Scientist: Which surface of the target does this binder cover? The target is a FaeA-like family protein from Enterobacterales, and the design is a 94-residue minibinder.

Target: MENRKNSTQPSQTDQVFNVISKLCTVQEMQMAPPPESWPSTRDVAEQCDFTIYKARYLLLKLTDSGLVMVTPSPVKNSLRWYK

Starting binder: SLRERYVELFIKKAKEVKEKFGLSSEFDKDLEEAVEGGSPRTLKSFLLPNVIDKHMKDNGVKEPESADELPEGAEDIKRLIDEIMDEIEKAVSQ

Predicted starting complex, target first:
């Protein structure tokens, strides 16, 4: 009998970070693109299969940790997020 | 410390919210993740999505286009959660 910790499943926060990283990599240029082109909360939620409310919470958690930036107010009717 | 006292009260209130709204055992795992390394700001914003998600599922309420909007019938839920967080902050400040 072995006591194994299965660490292959990413946490929900890691899942969101991976998604925002992929979305920003697709937009990867020499500089950060204009905020109008940054991923929306819904863009992230759809890729993670989370509700927009759960996605927003996890993105805010990442923002608090300094891993993600957020626009100070909505751009194109949504907060926008960037790695 | 103030952080330890905040987290202790937050866990207590979060479990009361779990019972009140019938949240699943998945909430327990999410709560553990939220309190590990979580700031007061992120803990403050943790509870509402969990209750809103259950509300939408139980009542067949459509997800709004924007996360800045509440789904239909969720206004009382937001008020209750805001009151709970205010109670925690007041208790820690005393």
């Amino acid at each position: 009998m072995e006591n194994r910790k299965n660490s292959t499943q990413p946490s929900q926060t890691d899942q969101v970070f991976n998604v925002i990283s992929k979305l920003c990599t697709v937009q990867e240029m020499q500089m950060a693109p204009p905020p109008e082109s940054w991923p929306s909360t819904r863009d992230v939620a759809e890729q993670c299969d989370f509700t927009i409310y759960k996605a927003r919470y996890l993105l805010l958690k990442l923002t608090d940790s300094g891993l993600v930036m957020v626009t100070p107010s909505p751009v194109k009717n949504s907060l926008r997020w960037y790695k | 410390s103030l952080r330890e006292r905040y987290v202790e009260l937050f866990i207590k209130k979060a479990k009361e919210v779990k019972e009140k709204f019938g949240l699943s055992s998945e909430f327990d795992k999410d709560l553990e993740e939220a309190v590990e390394g979580g700031s007061p700001r992120t803990l403050k914003s943790f509870l509402l999505p969990n209750v809103i998600d259950k509300h939408m599922k139980d009542n067949g309420v459509k997800e709004p286009e924007s996360a800045d909007e509440l789904p239909e019938g969720a206004e009382d839920i937001k008020r209750l959660i805001d009151e709970i967080m205010d109670e925690i902050e007041k208790a820690v400040s005393q």

Colleague: It mainly covers the helical face carrying target Y53, Y57 and D64. The binder's third helix lies against it, and the following loop wraps around target Y53, bringing acidic side chains to target R42 and R56. All structures and outcomes here are computed by a prediction model, with nothing measured in a lab.

Scientist: Take E63->T. Binder E63, in that loop, forms a salt bridge with target R42, rests against target T51 and I52, and hydrogen-bonds to the latter's backbone. What happens?

Colleague: The mutant scores level with the starting design, which stays. T63 keeps only the packing against target I52, and binder M56 leaves target T51. However, binder A67 reaches target T41 and binder D68 bonds to the backbone of target L79, which may compensate.

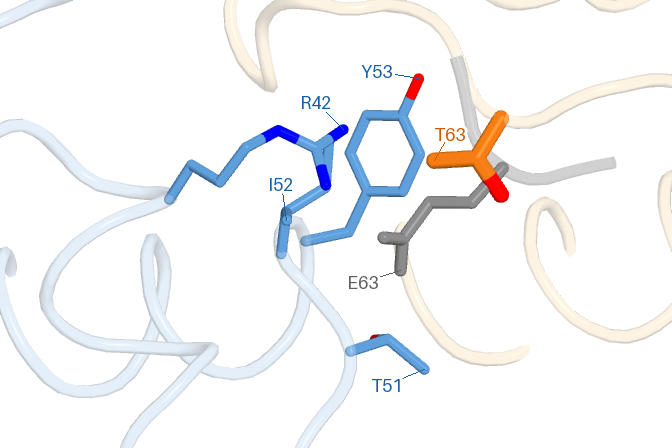
Binder E63->T, with the old side chain gray, the new one orange, and target R42, T51, I52 and Y53 blue. Dashes in these pictures mark polar contacts in a single prediction; only those that persist from model to model count as bonds in the text.

Scientist: What about E63->D together with P71->V? Binder P71 is a loop residue lying against target Y53.

Colleague: That mutant comes out behind in the prediction, and the model cannot place it reliably. The shorter aspartate may reach poorly, or the loop may need proline's rigidity, but the two effects cannot be separated.

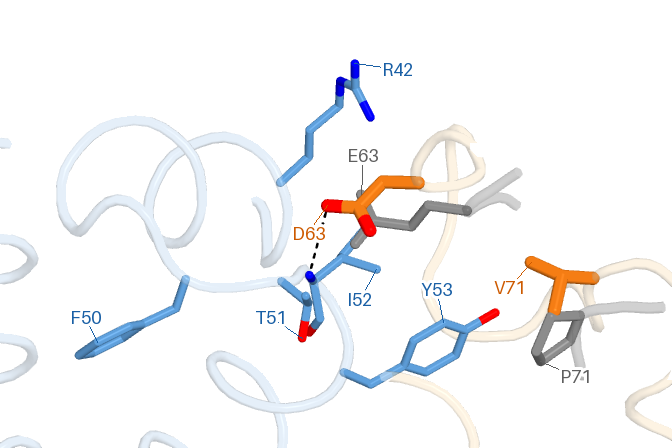
Binder E63->D and P71->V with target R42, F50, T51, I52 and Y53.

Scientist: Binder D53, in helix 3, touches target T51 and hydrogen-bonds to it. How does D53->Y fare?

Colleague: It scores below the starting design, with no dependable binding arrangement. A bulky ring probably fits badly where a small polar group meets the threonine.

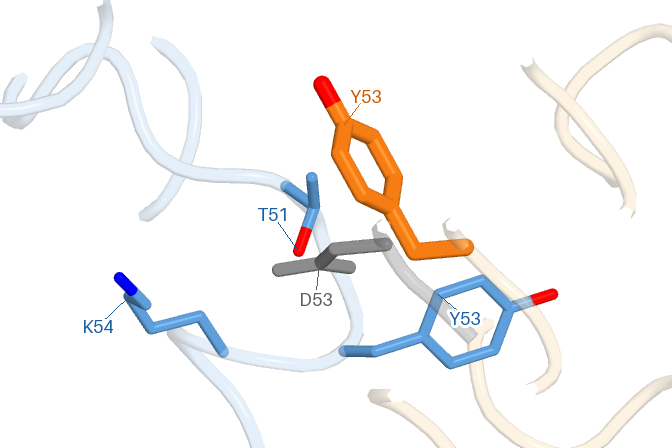
Binder D53->Y with target T51, Y53 and K54.

Scientist: Consider F21->Y with R41->K. Binder F21, in helix 1, has no stable target contact, while binder R41, in helix 3, forms a salt bridge with target D64.

Colleague: The pair is predicted to improve binding, and this mutant becomes the best design so far. Y21 still makes no lasting contact, and K41 only grazes target D64. The contacts don't explain the gain, and neither edit can take the credit alone.

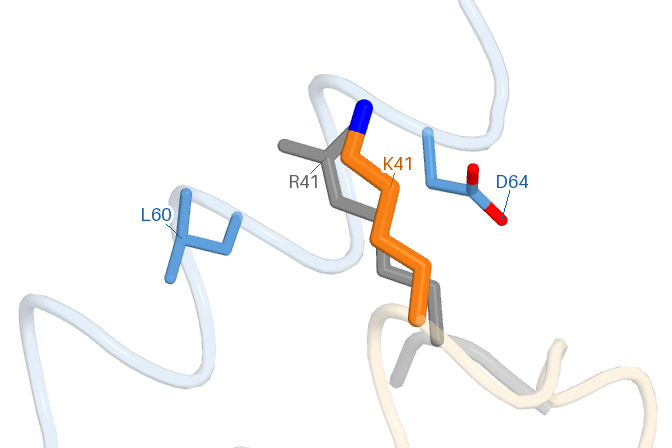
Binder R41->K with target L60 and D64.

Scientist: From there, what do the loop edits E65->A and L70->H do? Binder E65 has a backbone hydrogen bond and a salt bridge to target R42, and binder L70 brushes target Y53.

Colleague: By the model, this mutant is less likely to bind. A65 keeps the backbone bond without the salt bridge, and H70 still brushes the tyrosine. Contacts also shift elsewhere, with binder D30 losing its bridge to target K54. Removing a negative charge beside the arginine may hurt, though the histidine could contribute too.

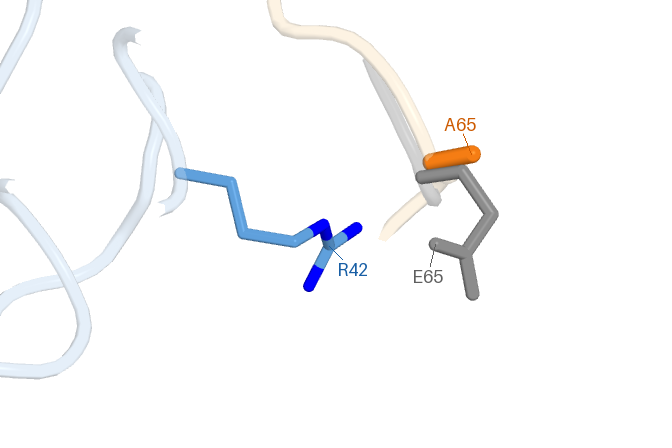
Binder E65->A with target R42.

Scientist: In the same loop, binder D68 has a salt bridge to target R56. What about D68->E?

Colleague: It scores above the best design so far and is carried forward. E68 keeps the bridge and also lies against target L79, while binder S66 now touches target N77 and bonds to its backbone. Two hydrogen bonds disappear elsewhere, but the extra methylene plausibly lets the binder engage this target loop while preserving the charge pair.

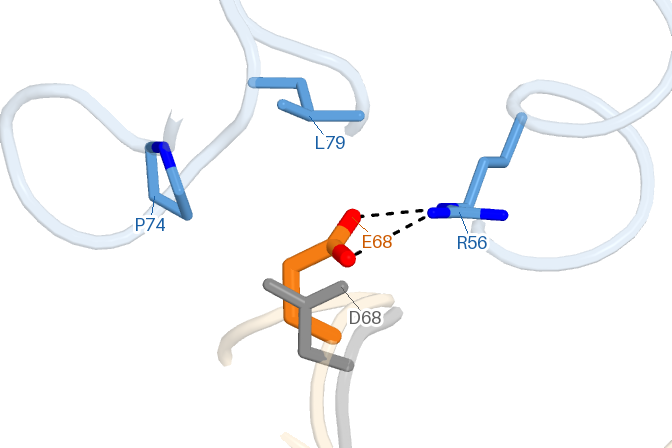
Binder D68->E with target R56, P74 and L79.

Scientist: Suppose D53->N comes with P64->T. Binder D53 bonds to target T51, and binder P64, in the loop, sits against target Y53 with a backbone bond to target R42.

Colleague: The prediction is essentially unchanged, so neither is kept. N53 preserves the contacts with target T51, suggesting that this spot needs no charge. T64 retains the bond to target R42 and adds hydrogen bonds to target Y53, but binder A67 and E69 lose their hold on that tyrosine, perhaps an even trade.

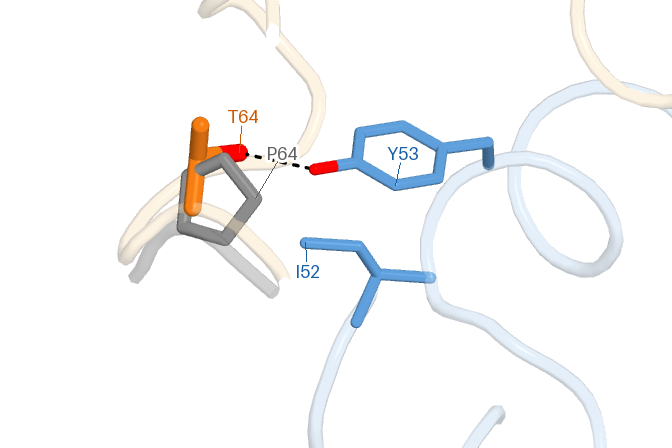
Binder P64->T with target I52 and Y53.

Scientist: And E65->K with A67->P? In the binder's loop, E65 bonds through its backbone to target R42, and A67 nestles against target I52, Y53 and R56.

Colleague: Together they are predicted to impair binding. K65 keeps the backbone bond, and P67 adds contact with target T41 and a backbone bond to target R56. However, binder S66 and E68 lose their packing against target N77 and L79. Lysine may repel target R42, or proline may distort the loop.

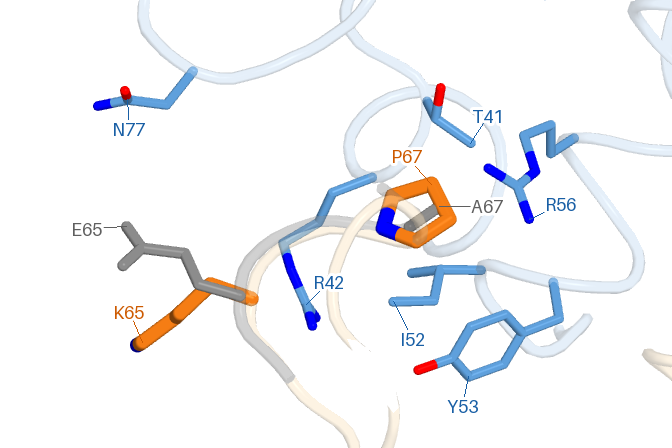
Binder E65->K and A67->P with target T41, R42, I52, Y53, R56 and N77.

Scientist: Binder G38, in the loop before helix 3, has no consistent contact with the target. What does G38->A do?

Colleague: The mutant scores below the best design so far. A38 just skims target D64, which explains little. Glycine allows backbone angles that alanine disfavors, and this turn may depend on them.

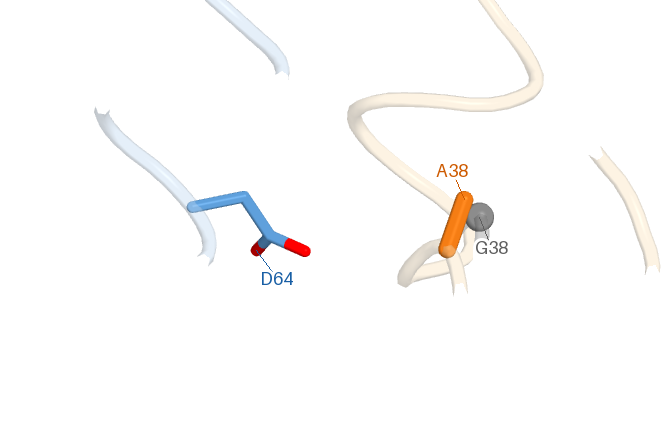
Binder G38->A with target D64.

Scientist: Binder D30, in helix 2, forms a salt bridge with target K54. What if D30->R reverses the charge?

Colleague: The model finds no real difference, and D30 stays. R30 gives up the bridge and settles against target Q12. The bridge seems dispensable, or the new contact offsets its loss.

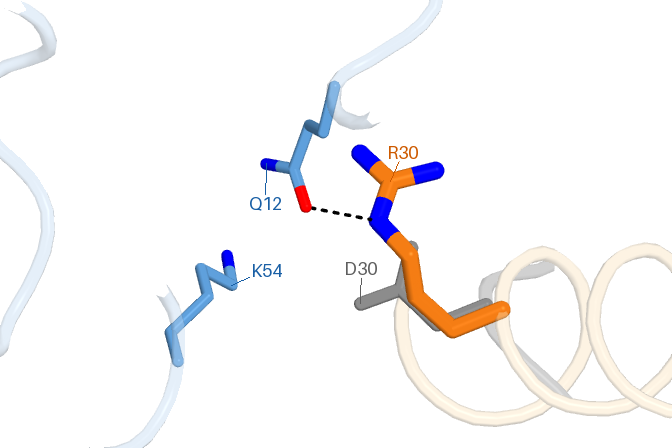
Binder D30->R with target Q12 and K54.

Scientist: On that helix, binder A34 lightly touches target Y57 and K61. How about A34->S?

Colleague: It scores about the same and is not adopted. S34 hydrogen-bonds to target Y57, but that may only repay the cost of taking the hydroxyl out of water.

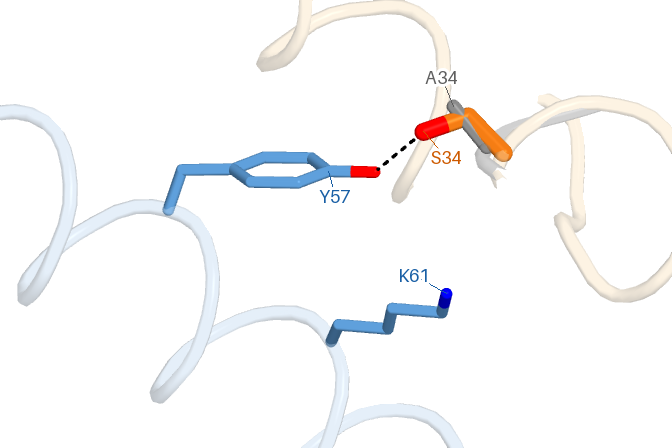
Binder A34->S with target Y57 and K61.

Scientist: The binder's own I52, in helix 3, leans on target Y53. What follows from I52->A?

Colleague: This mutant falls behind in the prediction. A52 still touches the ring, and binder T42 shifts from target D64 to Y57. Alanine probably buries less of target Y53 than the larger, hydrophobic isoleucine does.

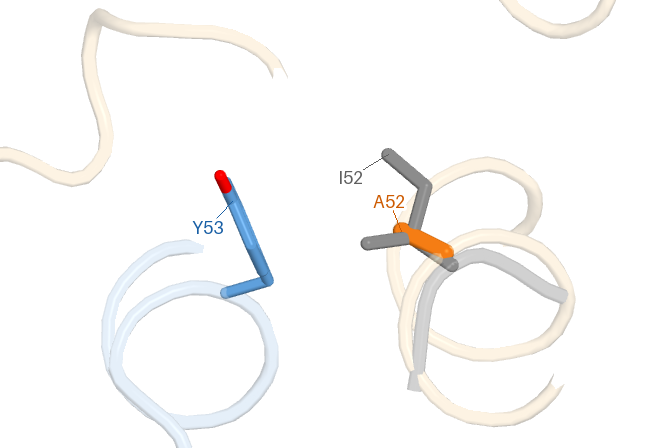
Binder I52->A with target Y53.

Scientist: Binder E33, in helix 2, makes a backbone hydrogen bond to target K61. What is the effect of E33->A?

Colleague: It roughly ties with the best design so far, which stands. A33 makes the same bond, presumably because a backbone contact does not require the glutamate side chain.

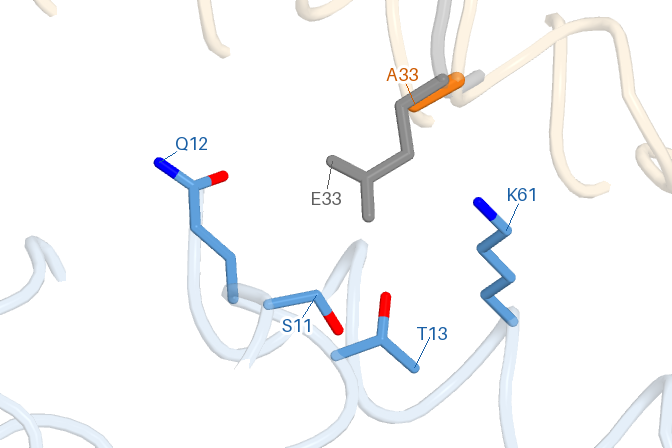
Binder E33->A with target S11, Q12, T13 and K61.

Scientist: Back at binder E63, with its bridge to target R42 and contacts with target T51 and I52, what about E63->K?

Colleague: It scores far below the best design so far, and the model finds no reliable placement. Since neutral threonine is tolerated in the starting design, losing the bridge is unlikely to be the whole cause. A long, positive side chain beside target R42 probably adds repulsion.

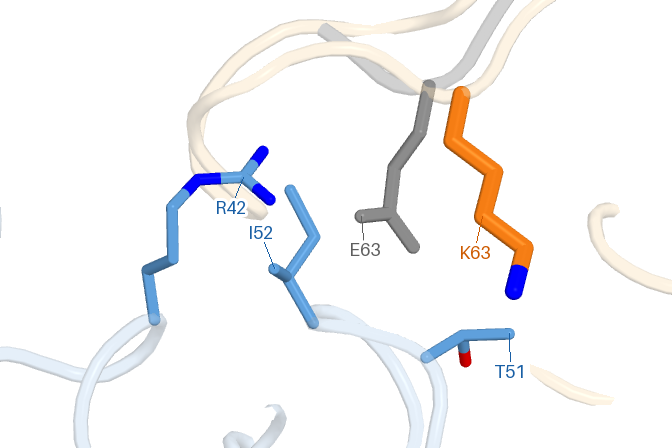
Binder E63->K, laid onto the earlier design's pose, with target R42, T51 and I52.

Scientist: Binder P49 sits within helix 3, against target Y53. How does P49->A fare?

Colleague: It comes out far ahead in the prediction and becomes the best design so far. A49 still meets target Y53. Binder A34 and K41 gain packing against target Y57 and L60, respectively, and binder S39 adds a backbone bond to target D64. Binder D30 loses its bridge, and binder T42 its packing against target D64. Proline disrupts helical hydrogen bonding, so alanine may let the helix form and seat better. The same contact shifts accompany E65->A with L70->H, so they alone don't explain the gain.

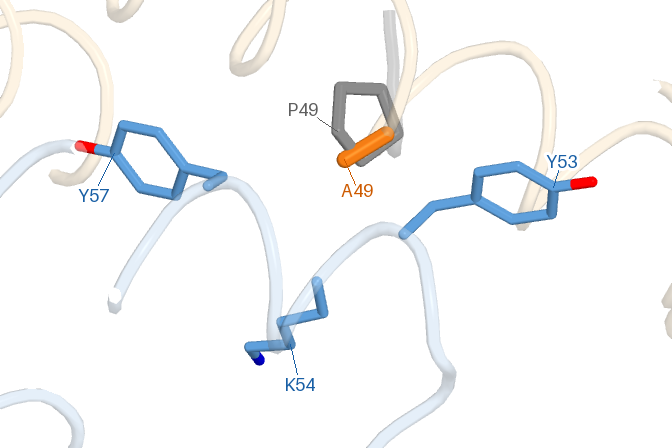
Binder P49->A with target Y53, K54 and Y57.

Scientist: On that design, what does P71->M do to the binder's loop proline resting against target Y53?

Colleague: The model makes this mutant less likely to bind. M71 still touches the tyrosine, but binder A67 loses contact with it and a backbone bond to target R56, while binder E68 leaves target P74. Proline's rigidity probably helps organize this loop.

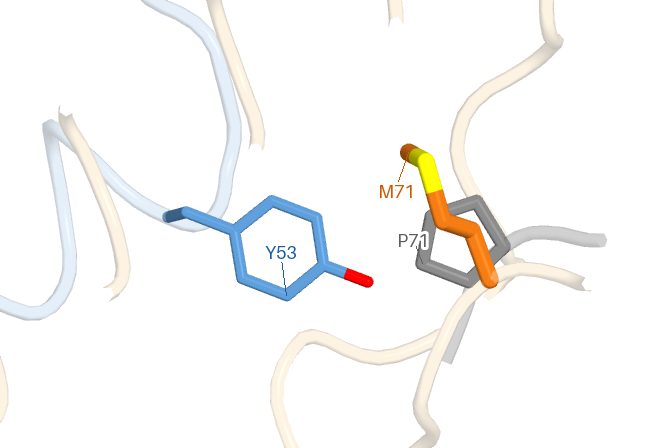
Binder P71->M with target Y53.

Scientist: Which design is best overall?

Colleague: The one carrying F21->Y, R41->K, D68->E and P49->A. It scores far above the start, with a confidently predicted interface.

Final binder: SLRERYVELFIKKAKEVKEKYGLSSEFDKDLEEAVEGGSPKTLKSFLLANVIDKHMKDNGVKEPESAEELPEGAEDIKRLIDEIMDEIEKAVSQ

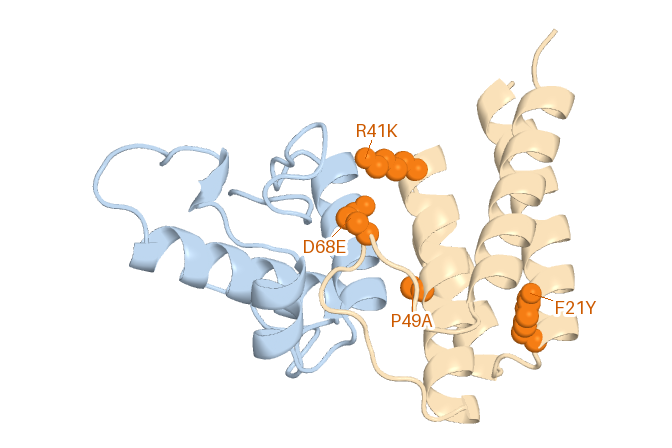
The whole final complex, with the target pale blue, the binder pale orange and side chains that differ from the start as orange spheres.

Scientist: So what does this target want from a binder?

Colleague: The predictions favor a nonpolar cradle around target Y53, built from binder A49, I52, M56, P64, A67 and P71. Within it, they prefer helix-friendly alanine at 49, a sizeable hydrophobic side chain at 52 and proline in the loop at 71. Binder A34, K41, T42 and F46 cover the neighboring patch around target Y57 and L60, and a small polar residue at binder 53 suits target T51.

They also favor an acidic loop facing target R42 and R56, with glutamate over aspartate at binder 68. The acids at binder 30 and 33 appear replaceable, and position 63 tolerates threonine. The model argues most strongly against lysine at binder 63 and proline at 49, and also against a bulky ring at 53 or alanine in place of G38. Keeping binder E65 looks prudent, although that evidence comes only from paired edits.